A phenylalanine on a β-strand, next to a lysine-rich helix, marks the site on this target, a bacterial YcfA family protein. The binder is a nanobody, numbered sequentially rather than by an antibody scheme. Every structure and outcome here is a model's prediction, and none has been measured.

Target: MTKIPRVSAKDLIKFLNKRGFIFISQKGSHIKLRKLSPIKQTIIIPNHKIIRPGTLNNILKKVGITNQELIELLRN

Starting nanobody: EVQLVESGGGLVQAGGSLGLSCSASGLTFDISLMGWYRQAPGKQREFVARIFGDGEAKYADTVKGRFTISRDNAKNTVYLQMNSLKPEDTAVYYCSSGSVYPPAYWGQGTLVTVSS

Predicted starting complex, target first:
Amino acid sequence: MTKIPRVSAKDLIKFLNKRGFIFISQKGSHIKLRKLSPIKQTIIIPNHKIIRPGTLNNILKKVGITNQELIELLRN
Amino acid sequence: EVQLVESGGGLVQAGGSLGLSCSASGLTFDISLMGWYRQAPGKQREFVARIFGDGEAKYADTVKGRFTISRDNAKNTVYLQMNSLKPEDTAVYYCSSGSVYPPAYWGQGTLVTVSS
Repeated sequence: MTKIPRVSAKDLIKFLNKRGFIFISQKGSHIKLRKLSPIKQTIIIPNHKIIRPGTLNNILKKVGITNQELIELLRN
Repeated sequence: EVQLVESGGGLVQAGGSLGLSCSASGLTFDISLMGWYRQAPGKQREFVARIFGDGEAKYADTVKGRFTISRDNAKNTVYLQMNSLKPEDTAVYYCSSGSVYPPAYWGQGTLVTVSS
């Protein structure tokens, strides 16, 4: 099992921007992103310096990204 | 509502320099991907440069080494410094935001004309 990295909201949003997610709005500390194609998908990202590992894992599962894919993309 | 407003376009001689700016509102600027595209008469809009919230920048090969993208998160502004300008750089330059492909948000554009 690949260990999930420690990432900030800024890091995760950068990765998601490469996957077609765009900024929609921010309410409090929560940022709403949306990808329209191929299937509409909306996700909420806590705007934190370190996203809790459980929260990060739930987001990655929802968007269909493995921990390994995230690690590979963040290295570049 | 996301709004992007470019400024700084104009006429410049070949070999010269010009700085563009883009003021952004309606988005969380410091985490947002910002970019520049351009469209010459009769051509499709093409990628010029992009900068992520963390400051990482990417450039089209045609401008690499001559253009520099930067951001000032305190002013919600992204910049494009264009040096060693060529007549081929003549285009309407557009500020953009959203995702790497396709950008979702666009400014009105600012015209840059490079004379020989």

Each mutant is built on the running best and compared with it. Substitutions are always in the binder.

What does Y105Q do in CDR3, where the tyrosine hydrogen-bonds to the backbone of target F23?

Prediction: The mutant is less likely to bind, by the model, which cannot place it reliably. Glutamine can form hydrogen bonds too, but may lack the reach and rigidity needed here.

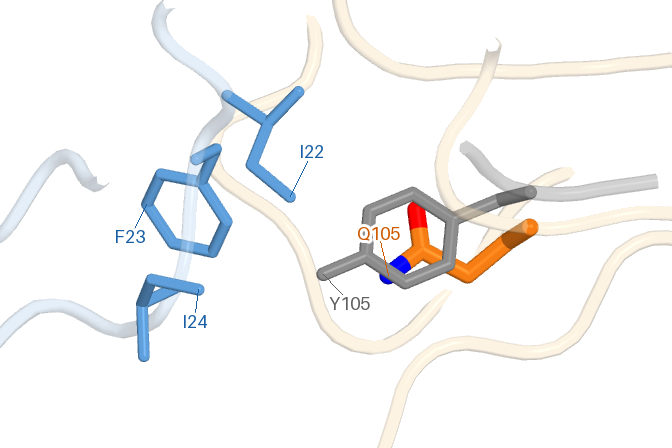
Y105Q beside target I22, F23 and I24, with the old side chain gray, the new one orange and the target's residues blue. Each close-up shows one of several predicted models, with close polar atoms joined by dashes; a bond that most other predictions lack is treated as absent in the text.

How does I31L+F52L fare? Binder I31, in CDR1, rests against target K10, I13 and I31, while F52, in CDR2, lies on target K14 and K18.

Prediction: Computed binding goes down sharply, and no trustworthy pose emerges. Both positions stay hydrophobic, so shape probably matters, though neither substitution can be singled out.

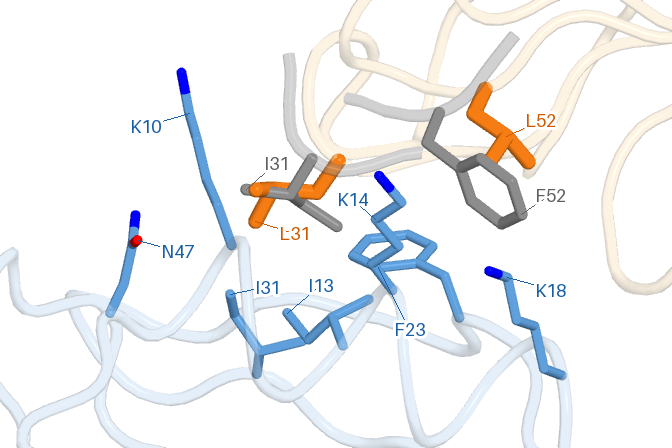
I31L+F52L with target K10, I13, K14, K18, F23 and I31.

What about T28D in CDR1, where threonine leans on target F23 and hydrogen-bonds to target Q26?

Prediction: This is a much poorer predicted binder, with an uncertain pose. Aspartate probably suits the phenyl ring badly, bringing a charge and removing threonine's methyl group.

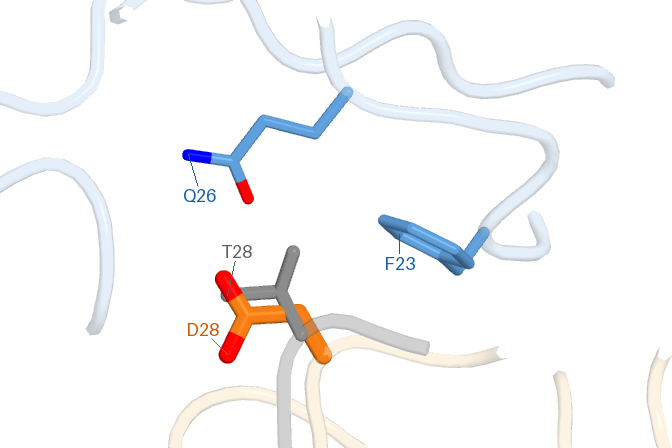
T28D beside target F23 and Q26.

What follows from G53N+V100Q? G53, in CDR2, only grazes target K10. V100, in CDR3, lies against target K18 and makes a backbone-to-backbone hydrogen bond with target N17.

Prediction: Computed binding goes up, and this becomes the running best. N53 nestles against K10, bonding to it through its own backbone and also hydrogen-bonding to the lysine's backbone. Q100 keeps valine's contacts, while binder E56 and S99 lose packing on target K14 and N17, respectively. The new bonds may explain the gain, but neither substitution is tested alone.

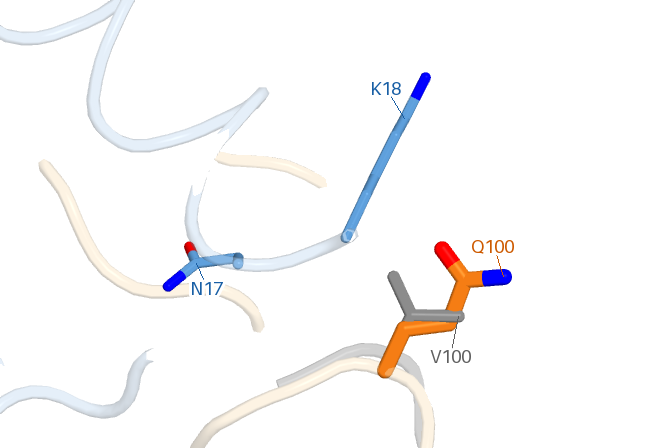
V100Q beside target N17 and K18.

What happens with N53Y, at the asparagine now hydrogen-bonded to target K10?

Prediction: The mutant is a poorer predicted binder. Tyrosine lies along target K10 and K14 and hydrogen-bonds to target D11, and binder D30 gains a salt bridge to K10. These apparently fail to replace asparagine's lost hydrogen bonds.

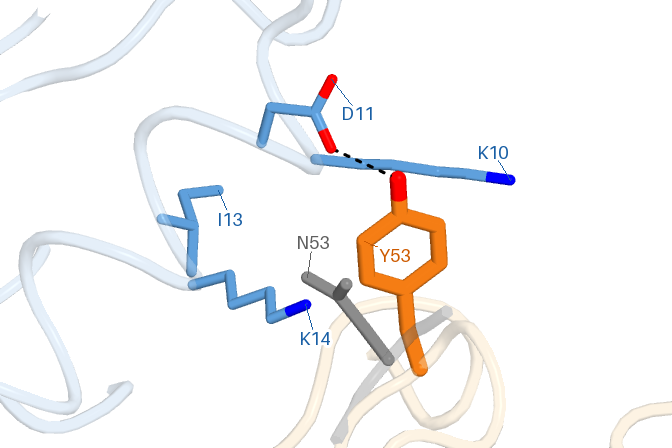
N53Y among target K10, D11, I13 and K14.

How does L27I+N53D compare? L27, in CDR1, sits against target F23, and N53 bonds to target K10.

Prediction: By the model, it is far less likely to bind, and its placement is unreliable. Aspartate cannot donate a side-chain hydrogen bond as asparagine can, and isoleucine branches closer to the backbone than leucine. Either could be responsible.

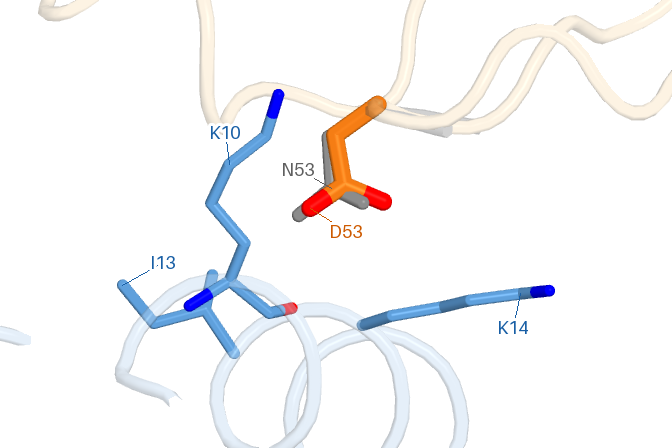
N53D laid onto the earlier design's pose, near target K10, I13 and K14.

What of T28E+F52L, replacing the threonine on target F23 and Q26 and the ring on target K14 and K18?

Prediction: Computed binding drops steeply, leaving no dependable pose. A carboxylate may again be unwelcome beside F23, and leucine offers the lysines no aromatic face. F52L never appears alone, so its share is unknown.

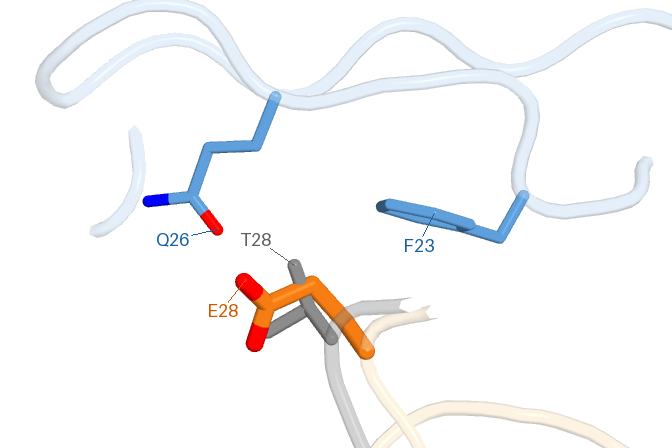
T28E beside target F23 and Q26.

What does A104G do in CDR3, where alanine's methyl group meets target I22?

Prediction: The mutant is a better predicted binder and takes over as the running best. Glycine only brushes I22, which binder Y105 now rests against. Removing the methyl may let the loop settle more comfortably.

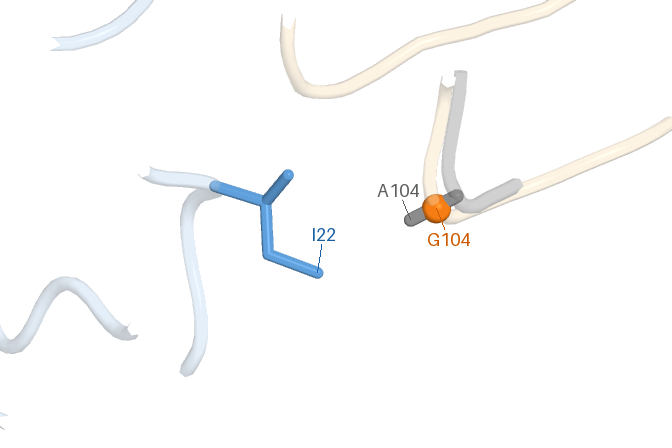
A104G beside target I22.

How does Y105V fare, given that tyrosine touches target I22 and bonds to the backbone of target F23?

Prediction: It is much less likely to bind, by the model. Valine makes no lasting target contact. Binder I31 trades target K10 for F23, and Q100 loses its contacts with target N17 and K18, suggesting that tyrosine helps position the whole nanobody.

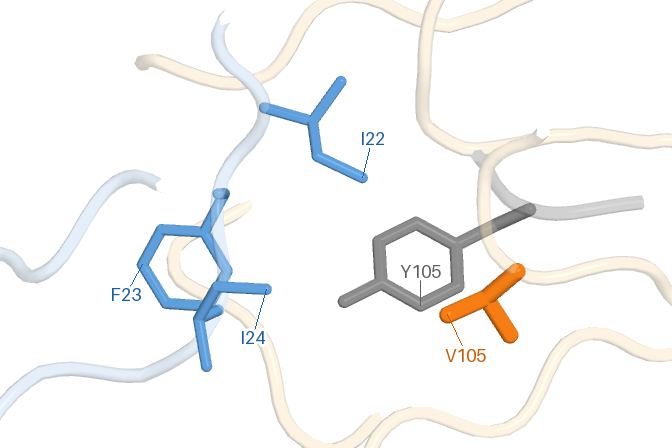
Y105V near target I22, F23 and I24.

What about P102T, at a CDR3 proline with no stable target contact?

Prediction: Computed binding goes up, making this the running best. Threonine scarcely reaches target I22, and binder Y105 stops packing on that residue. The contacts do not explain the gain, though freeing the backbone from proline's ring might.

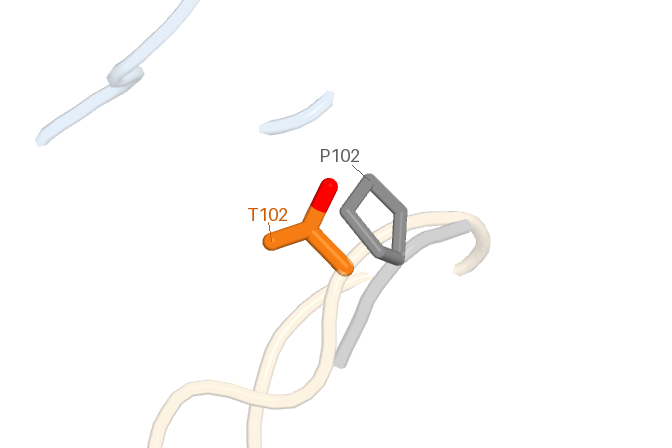
P102T, with no target residue close enough to be drawn.

What comes of D54N+S99N? D54, in CDR2, lies against target K14 and forms a salt bridge with it. S99, in CDR3, fits against target N17 and G20.

Prediction: The model finds a far poorer binder and no convincing pose. Neutralizing D54 rules out its salt bridge, and asparagine may crowd position 99, but their effects cannot be separated.

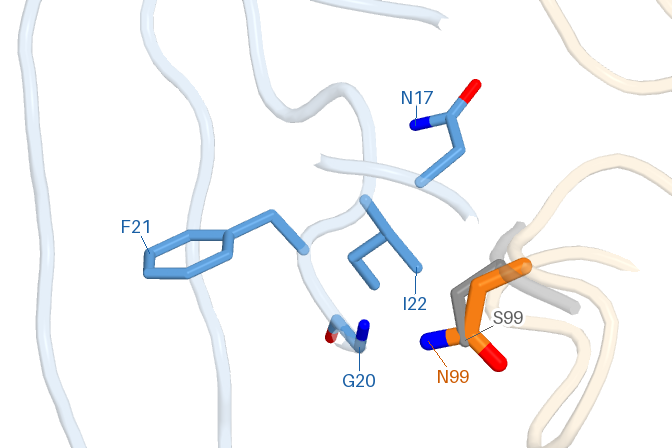
S99N near target N17, G20, F21 and I22.

What does Y105V do with T102 in place, when tyrosine's contact is its bond to the backbone of target F23?

Prediction: Computed binding goes down. Valine again has no lasting target contact, and binder I31 picks up F23. A short nonpolar side chain presumably cannot stand in for tyrosine's hydrogen bond.

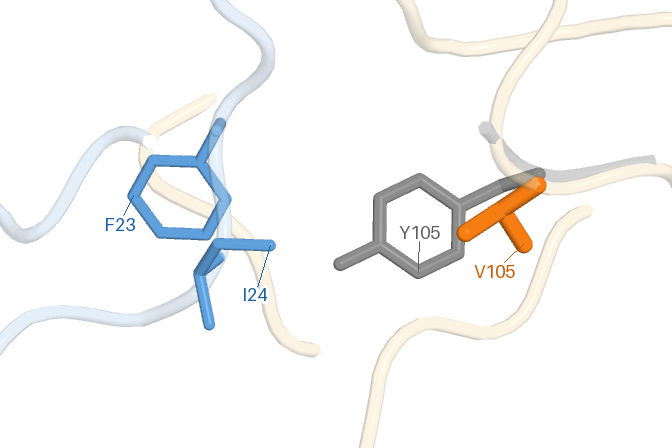
Y105V near target F23 and I24.

How does N53F compare with the asparagine bonded to target K10?

Prediction: The mutant is less likely to bind, by the model. Like tyrosine, phenylalanine covers target K10 and K14, and binder D30 forms a salt bridge with K10. Asparagine's hydrogen bonds again vanish, suggesting that they matter more than added surface.

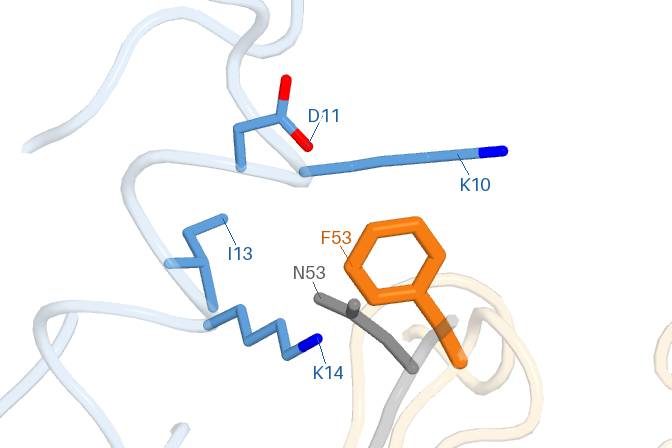
N53F among target K10, D11, I13 and K14.

What about Q100W, where glutamine lies on target K18 and bonds backbone to backbone with target N17?

Prediction: A poorer predicted binder results. Tryptophan keeps the same contacts, so they do not explain the decline. Its bulk may simply fit less well.

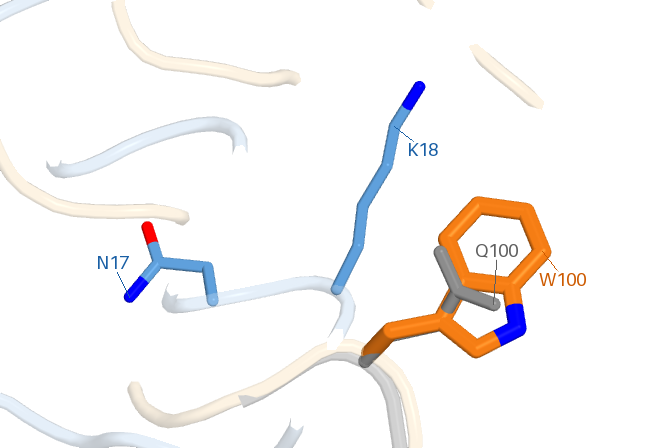
Q100W beside target N17 and K18.

What does T28W do to the threonine's spot against target F23, with its hydrogen bond to target Q26?

Prediction: Computed binding falls a long way. Tryptophan spreads over target F23, Q26, I31 and N47 but loses the hydrogen bond. Taken with the acidic substitutions, this suggests a preference for a small, neutral, polar residue.

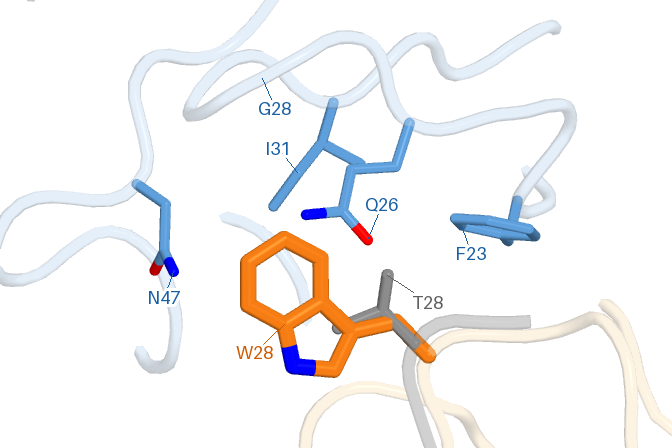
T28W among target F23, Q26, G28, I31 and N47.

How does I31W fare, where the binder's isoleucine meets target K10, I13 and I31?

Prediction: By the model, binding is far less likely. Tryptophan keeps those partners and adds target N47, so lost contacts are not the cause. The ring is probably too bulky for a comfortable fit.

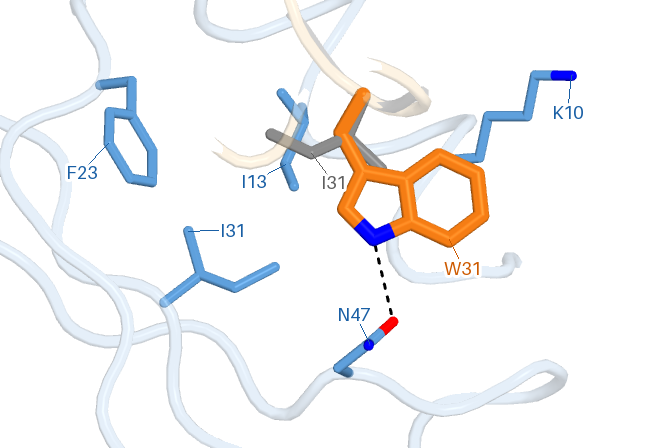
I31W among target K10, I13, F23, I31 and N47.

What follows from I31T+S99G? Binder I31 touches target K10, I13 and I31, and S99 touches target N17 and G20.

Prediction: This is a poorer predicted binder. Threonine retains only I13, glycine just skims target N17, F21 and I22, and binder V2 gains contact with target F23. Thinner packing at either substituted position could explain the loss.

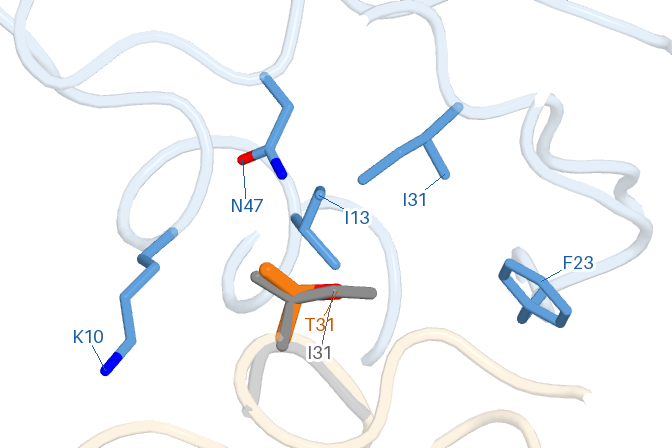
I31T among target K10, I13, F23, I31 and N47.

Which design is best overall? It carries G53N+V100Q+P102T+A104G and is a far better predicted binder than the start, with a confidently modelled interface.

Final nanobody: EVQLVESGGGLVQAGGSLGLSCSASGLTFDISLMGWYRQAPGKQREFVARIFNDGEAKYADTVKGRFTISRDNAKNTVYLQMNSLKPEDTAVYYCSSGSQYTPGYWGQGTLVTVSS

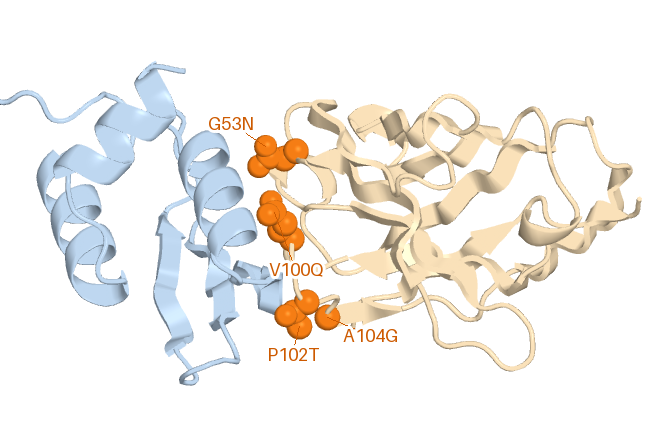
The final complex, target pale blue and binder pale orange, with side chains that differ from the start as orange spheres.

What does this target want from a binder? Around target F23, the predictions favor leucine at binder position 27, a small neutral threonine at 28 bonding to target Q26, and tyrosine at 105 reaching the strand's backbone. Binder position 31 appears to need a medium, branched hydrophobe, isoleucine, against target I13 and I31.

Along the helix, they favor asparagine at 53 for hydrogen bonds to target K10. The best design also sets F52 against target K14 and K18, with D54 and E56 supplying salt bridges, while L33, a small S99 and the backbone of Q100 meet target N17. Support for positions 27, 52, 54 and 99 comes only from paired substitutions, and 33 and 56 are untested. In CDR3, the model prefers T102 and G104, though both hardly touch the target.

The predictions argue against acids at 28, tryptophan at 28, 31 or 100, aromatic rings at 53, and glutamine or valine at 105. Here, touching more of the target does not by itself improve computed binding.